Student: What is the target, and where does the binder sit?

Tutor: It is methionine--tRNA ligase from the Microgenomates group, possibly just one domain of it. The site spans several strands and loops, mixing hydrophobic side chains, acidic groups and exposed backbone.

Student: Here is the target sequence: MKDSVSFDDFSKIDFRVGKVVKAENIEGADTLMRLTVDFGSLGERVILSGIKKWYKPKDLKGGSFIFVFNLEPKKMLGEESQGMIMAAEDDASENCVLLIPDKPIAPGTKVH

And here is the starting minibinder, 78 residues long: GKLSDEEVEKRLKKILRYFEEKKFYYWENPFRSDAEETKKTVRKYLRELRKIKRDHPEFSEEIEELFDDAYEVLKAVQ

Structure prediction before any mutation:
């Protein structure tokens, strides 16, 4: 179990709804999928995610999910990724499920 | 036999891509359950890199960077 965090530390994380407008397998990658994510007025981003064991591109395209928006950029596989799709993953990594809004809501909407 | 320079470059790129992918994968979740399979593969690539370095000393600097990348994967795997 992780240690407690202050409210100030939690408040630094910018969570947003994002709409996946494109999802692609990456050639030669065993685990990584490329997501092109629409965050409304904040623009589009490429976000890489290691979810290929549990999801195919068609499962994501057109869907809205919860993202961390303000991660420092990471360069992987010749691409830059800035953000992380939120997921719940059990201890055995048998199930990894993505988090979705329970009702339609605009891309880029803040999450708290 | 000894690989050509072009074959060495292709092989090193493949190994680099594997290490970069696994660093990202375990950065997302350090506790993923396939850690032992990943460690086995990393150790296999380390043996291969040592052989390539011996056979192709002109690639030593790039291979040393790959050793560092391998170590980072092993640290990321919990």
């Amino acid at each position: 179990m992780k240690d407690s965090v202050s409210f100030d530390d939690f408040s630094k994380i910018d969570f947003r709804v994002g709409k996946v407008v494109k999802a692609e397998n990456i050639e030669g990658a065993d685990t990584l999928m490329r997501l092109t994510v629409d965050f409304g007025s904040l623009g589009e981003r490429v976000i890489l995610s290691g979810i290929k064991k549990w999801y195919k591109p068609k499962d994501l395209k057109g869907g809205s999910f919860i993202f961390v928006f303000n991660l420092e950029p990471k360069k992987m596989l010749g691409e830059e990724s800035q953000g992380m799709i939120m997921a719940a993953e059990d201890d055995a990594s048998e199930n990894c499920v993505l988090l979705i809004p329970d009702k339609p809501i605009a891309p880029g909407t803040k999450v708290h | 036999g000894k690989l050509s320079d072009e074959e060495v470059e292709k092989r090193l790129k493949k190994i680099l891509r594997y290490f970069e992918e696994k660093k990202f994968y375990y950065w997302e979740n350090p506790f993923r359950s396939d850690a032992e399979e990943t460690k086995k593969t990393v150790r296999k690539y380390l043996r291969e890199l040592r052989k390539i370095k011996r056979d192709h000393p002109e690639f030593s600097e790039e291979i040393e960077e790959l050793f560092d990348d391998a170590y980072e994967v092993l640290k990321a795997v919990q």

How are substitutions judged?

Tutor: Each design is compared with the incumbent, the best so far. All structures and outcomes here come from computation, with nothing measured experimentally.

Student: What happens with Arg17 to Phe, Glu20 to Gln and Glu21 to Phe in the binder's first helix?

Tutor: Together they are expected to hurt, and no reliable pose emerges. The original residues all hydrogen-bond to target backbone: Arg17 at Glu27, Glu20 at Leu77, and Glu21 at Asp30, Thr31 and Leu32. Phenylalanine side chains cannot make such bonds, which may explain the loss.

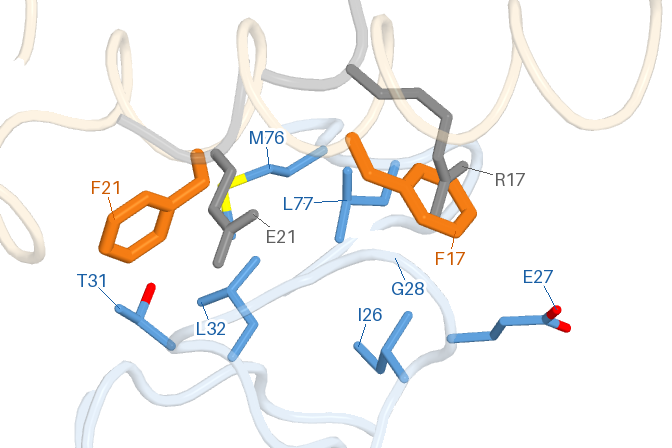
Glu21 to Phe and Arg17 to Phe near target Glu27, Thr31 and Leu32, with old side chains gray, new ones orange and target residues blue. Throughout, dashed lines are the polar contacts of just the one model drawn; the text goes by what most predictions agree on, which may be fewer bonds.

Student: And Arg32 to Met?

Tutor: That is a large predicted loss, with no dependable placement. Arg32, in a binder loop, lies against the target's Trp54 and forms a salt bridge with its Glu89. Methionine is long but neutral, so the charge probably matters.

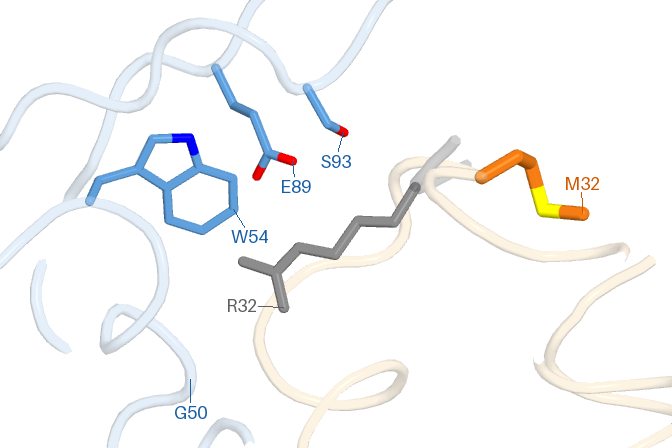
Arg32 to Met, overlaid on the earlier pose, beside target Trp54 and Glu89.

Student: What about Arg17 to Lys?

Tutor: The calculation rates it about even, so the incumbent stays. Lysine, also long and positive, keeps both the hydrogen bond to the target's Glu27 backbone and the contact with its Leu77.

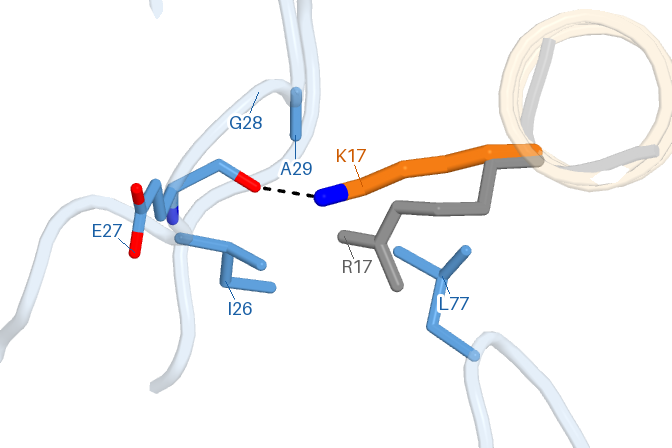
Arg17 to Lys near target Glu27 and Leu77.

Student: How about Glu20 to Lys, Glu28 to Pro and Phe31 to Pro?

Tutor: The set is strongly disfavored by the calculation, and its pose is uncertain. Helical Glu28 touches the target's Ser49 and bonds to its Gly50 backbone. Proline removes that bonding group and could distort the helix, though the other substitutions may contribute.

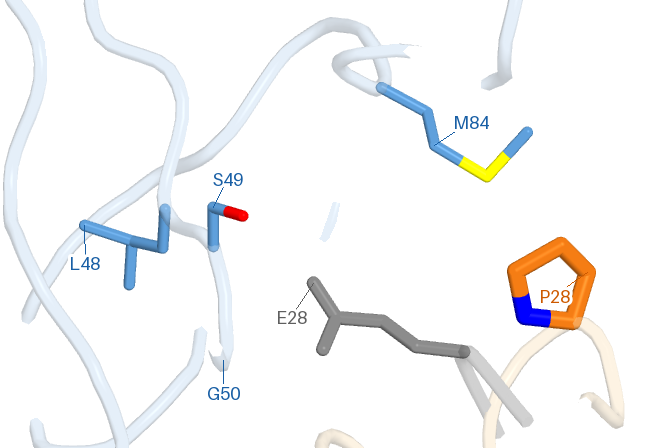
Glu28 to Pro near target Ser49 and Gly50.

Student: Suppose we take Glu20 to His, Lys22 to Gln and Arg32 to Ile?

Tutor: That design is much less likely to bind, by the model, which cannot place it reliably. Binder Lys22 only grazes the target's Thr31. The likelier cause is losing the salt bridge to target Glu89, as with methionine.

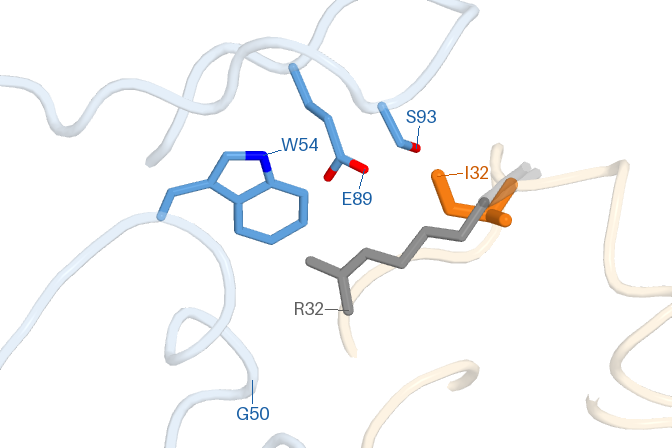
Arg32 to Ile, overlaid on the earlier pose, near target Trp54 and Glu89.

Student: What does Glu21 to Asp do?

Tutor: It is a predicted gain and becomes the incumbent. Aspartate keeps the hydrogen bonds to the backbone of target Asp30, Thr31 and Leu32, and to Thr31's side chain, though it stops packing against Leu32. Binder Tyr25 now reaches target Trp54. The shorter carboxylate may fit this loop more snugly, despite the like charge of Asp30.

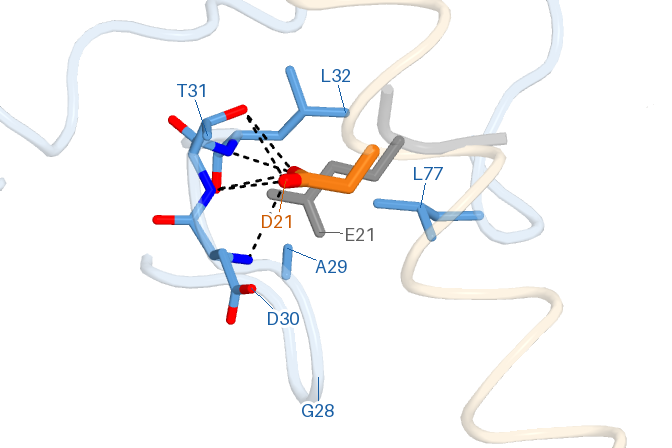
Glu21 to Asp at the target loop holding Asp30, Thr31 and Leu32.

Student: And Glu20 to Ile?

Tutor: It is expected to hurt. Isoleucine still rests against the target's Met76 and Leu77 but gives up the hydrogen bond to Leu77's backbone, and binder Phe24 loses touch with target Ser81. Nothing evident compensates.

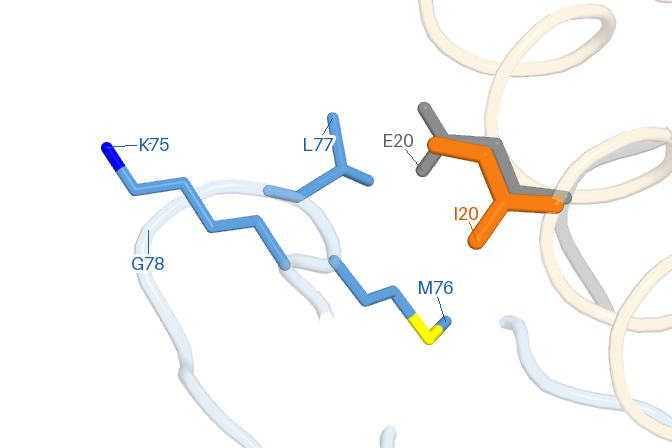
Glu20 to Ile beside target Met76 and Leu77.

Student: What of Tyr25 to Thr?

Tutor: The predicted loss is large, and no convincing pose remains. From the binder's first helix, the tyrosine ring covers target Thr31, Gly50 and Trp54. Threonine is probably too short to span that surface.

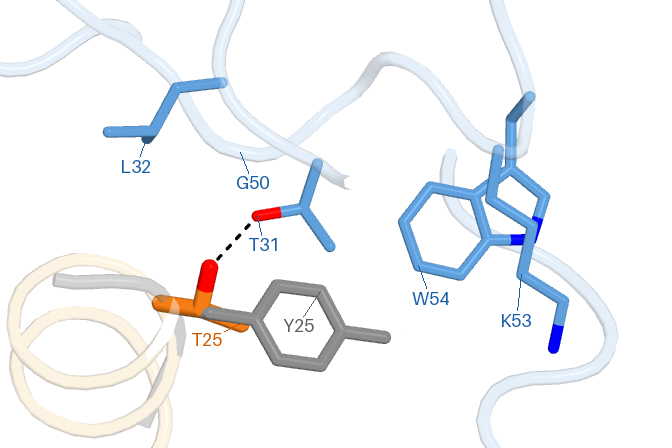
Tyr25 to Thr near target Thr31, Gly50 and Trp54.

Student: How do Arg17 to Val, Phe31 to Ser and Asp69 to Ala fare?

Tutor: They are favored by the calculation, and all three carry forward. Val17 trades the bond to the target's Glu27 backbone for packing against its Gly28 and Ala29, while keeping Leu77. Binder Ser31 only brushes target Asp91 and Ser93, and Ala69, in the third helix, makes no lasting contact. Valine's close fit is a plausible cause, but no design isolates it.

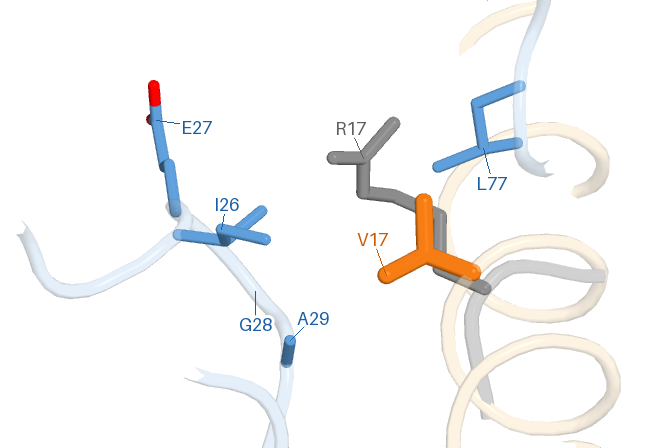
Arg17 to Val near target Glu27, Gly28, Ala29 and Leu77.

Student: What about Glu20 to Ile, Phe24 to His and Glu28 to Ile?

Tutor: They are expected to hurt badly, leaving the pose unresolved. Binder Phe24 nestles among target Leu32, Leu48, Lys74 and Met76, a largely hydrophobic patch that should suit polar histidine less. Ile28 also cannot supply the side-chain bond to target Gly50.

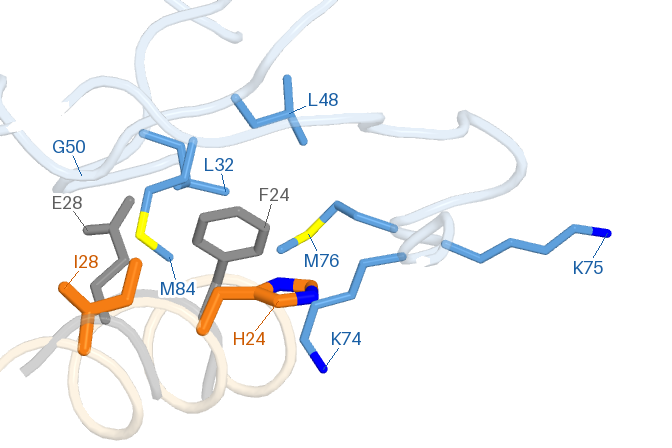
Phe24 to His and Glu28 to Ile, overlaid on the earlier pose, near target Leu32, Leu48 and Gly50.

Student: And Glu20 to Gly, Phe24 to Asp and Arg32 to Val?

Tutor: This is a large predicted loss, without a trustworthy pose. Glycine can loosen the helix, aspartate would bring charge to the hydrophobic patch, and valine cannot pair with target Glu89. Their separate costs are unknown.

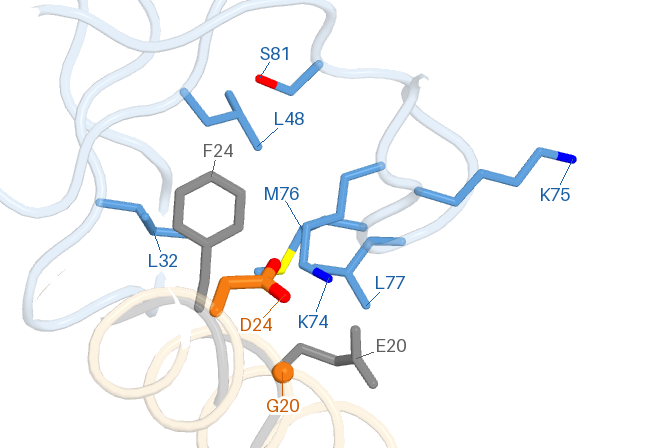
Phe24 to Asp and Glu20 to Gly, overlaid on the earlier pose, near target Leu32, Leu48 and Met76.

Student: What follows from Glu20 to Tyr, Lys22 to Gln and Tyr25 to Thr?

Tutor: The calculation strongly disfavors them. Tyr20 gains a hydrogen bond to the target's Lys75 backbone, and Thr25 gains one to its Thr31. But the ring's contacts with target Gly50 and Trp54 vanish, as does binder Ser33's bond to target Ala92. Given threonine's result alone, the missing ring is the leading suspect.

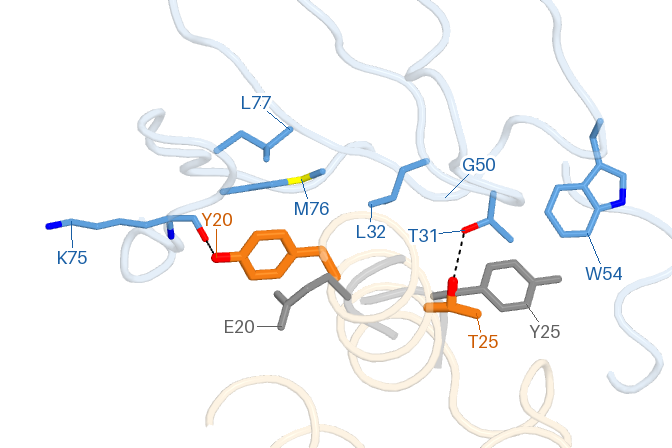
Glu20 to Tyr and Tyr25 to Thr near target Lys75, Thr31 and Trp54.

Student: How about Lys22 to Glu, Phe24 to Asn and Ser31 to Met?

Tutor: Binding becomes far less likely, by the model, and no firm pose appears. Binder positions 22 and 31 hardly meet the target, so suspicion falls on small, polar Asn24 in the hydrophobic patch. Glu22 might also be repelled by target Asp30.

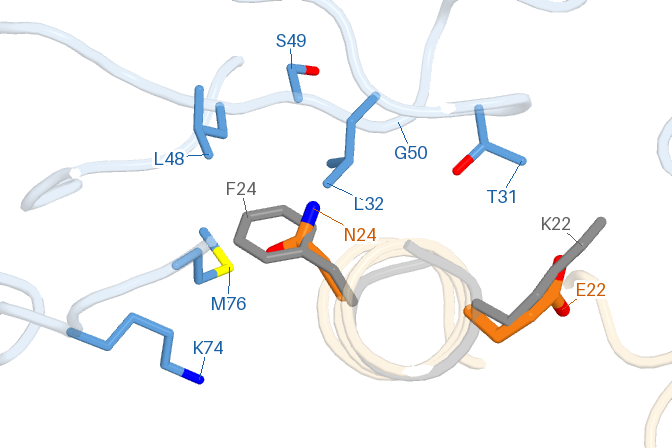
Phe24 to Asn and Lys22 to Glu near target Thr31, Leu32 and Leu48.

Student: What does Glu20 to Ile do alone in this incumbent?

Tutor: It is a predicted loss. Here glutamate only rests against target Met76, and isoleucine adds Leu77. The contacts do not explain this result, and a lost hydrogen bond cannot account for both isoleucine losses.

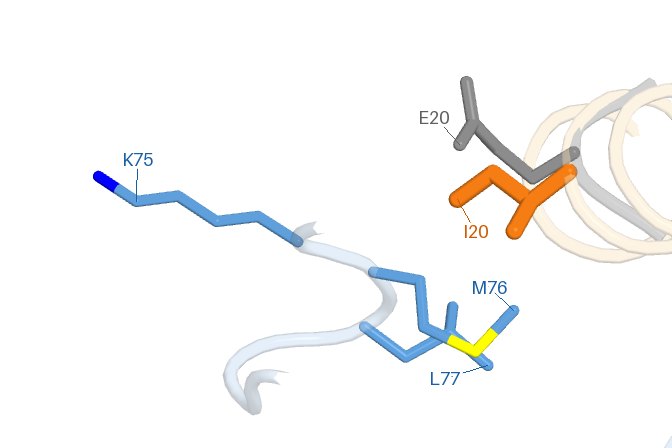
Glu20 to Ile near target Lys75, Met76 and Leu77.

Student: And Val17 to Ala, Tyr25 to Arg and Asn29 to Glu?

Tutor: They are heavily disfavored by the calculation, with no credible placement. Alanine offers less packing, and arginine replaces the tyrosine ring with a flexible charge. Asn29, in the binder's loop, hydrogen-bonds to target Glu89, which would probably repel a glutamate.

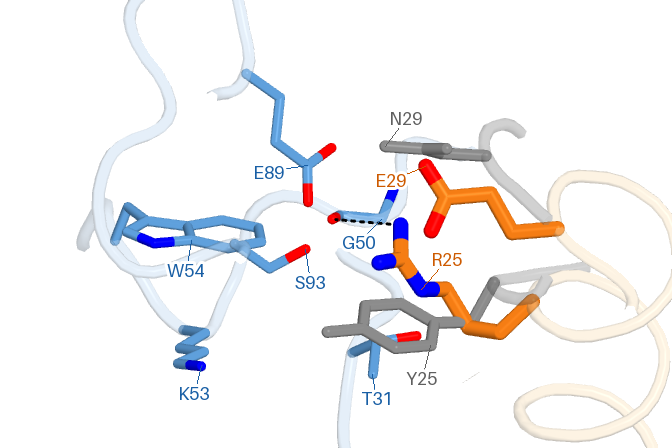
Tyr25 to Arg and Asn29 to Glu near target Thr31, Trp54 and Glu89.

Student: What about Glu20 to Ile, Lys23 to Ala and Glu65 to Lys?

Tutor: Together they are expected to help, giving a new incumbent. Ile20 contacts target Met76, Leu77 and Glu79. Ala23 meets Met76, where lysine had no stable contact, and Lys65, in the third helix, grazes Leu77. Binder Phe24 gains target Lys75 and Glu79, although contacts with target Trp54 and Met84 fall away. Since isoleucine alone is disfavored, the gain seems to need one or both companions, perhaps because alanine makes room for Met76.

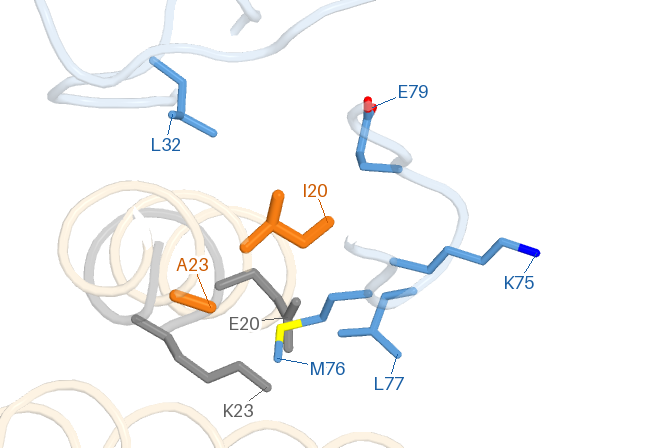
Glu20 to Ile and Lys23 to Ala near target Met76, Leu77 and Glu79.

Student: How do Ile20 to Gln, Phe24 to Met and Tyr25 to Asn compare?

Tutor: They bring a large predicted loss. Gln20 bonds to the target's Leu77 backbone, but Met24 loses target Lys74, Lys75, Glu79 and Ser81 while picking up Met76, and Asn25 touches only Thr31. The hydrogen bond apparently cannot make up for two missing rings.

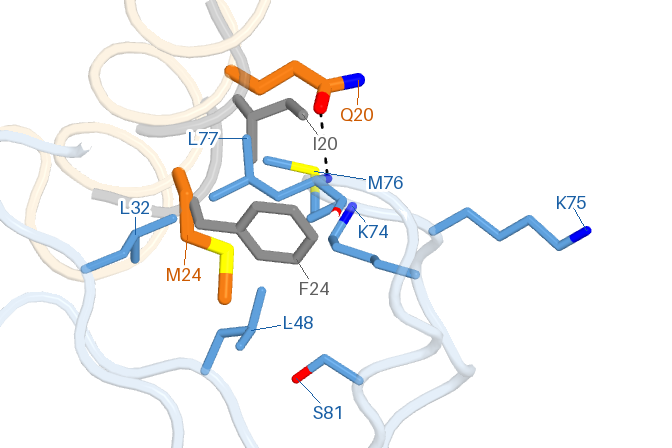
Phe24 to Met and Ile20 to Gln near target Leu48, Met76 and Leu77.

Student: And Glu72 to Phe?

Tutor: That design is less likely to bind, by the model. From the third helix, Phe72 keeps target Met76 and adds Lys74. Binder Trp27 shifts from target Met76 to Leu71 and Met84, and Phe24 loses target Lys75. The ring may disturb its neighbors, or the acid near Lys74 may be missed.

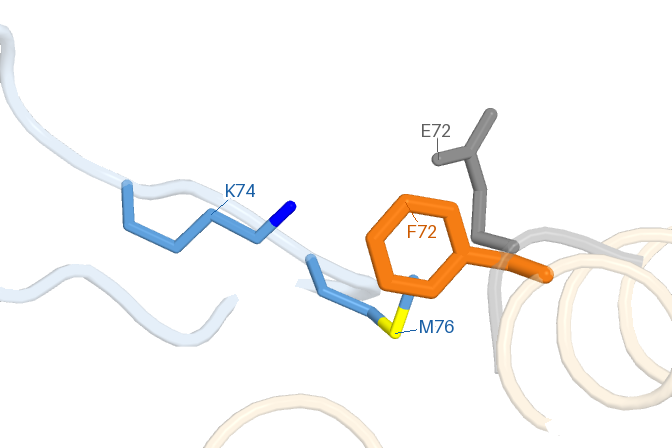
Glu72 to Phe beside target Lys74 and Met76.

Student: What about Glu9 to Lys, Val17 to Met and Arg43 to Asn?

Tutor: The predicted effect is about neutral, so the incumbent stays. Binder positions 9 and 43 make no lasting target contact. Met17 keeps target Gly28 but loses Ala29, while binder Arg32 regains target Trp54.

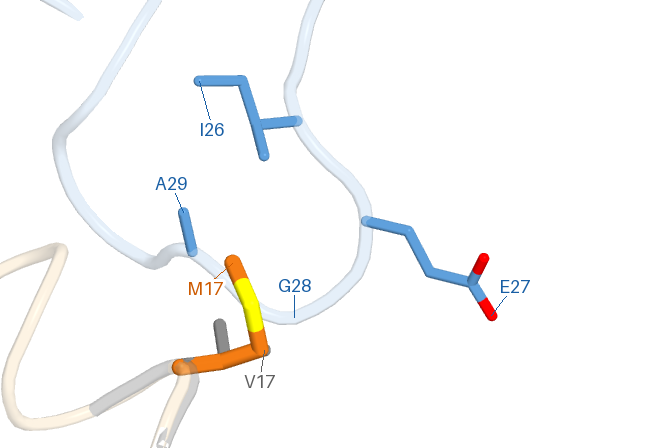
Val17 to Met near target Gly28 and Ala29.

Student: Which design is best overall?

Tutor: The one carrying Val17, Ile20, Asp21, Ala23, Ser31, Lys65 and Ala69. It is a large predicted gain over the start, with a confidently modelled interface.

Its sequence is: GKLSDEEVEKRLKKILVYFIDKAFYYWENPSRSDAEETKKTVRKYLRELRKIKRDHPEFSEEIEKLFDAAYEVLKAVQ

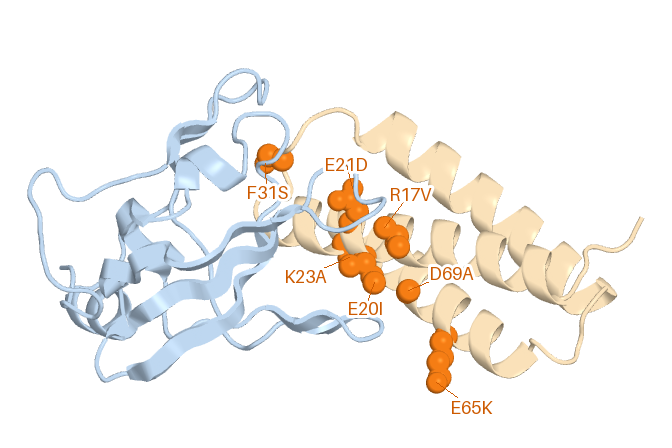
The final complex, with the target pale blue, the binder pale orange and side chains that differ from the start as orange spheres.

Student: So what does this target want from a binder?

Tutor: The predictions favor a first helix that combines backbone recognition with aromatic packing. Binder position 21 wants a short carboxylate for the target's Asp30 to Leu32 loop. Phe24 covers target Leu32 and Leu48, and Tyr25 covers Thr31 and Gly50, though position 24 is only ever varied alongside others. Binder Arg32 supplies a positive charge for target Glu89. Binder Glu28 and Asn29 add hydrogen bonds to target Gly50 and Glu89, but neither is tested alone.

Around target Met76 and Leu77, the predictions favor binder Ile20 in company with Ala23 and Lys65, while position 17 tolerates several side chains. They disfavor neutral residues at 32, losing the rings at 24 and 25, phenylalanine at 72, and isoleucine at 20 without its companions.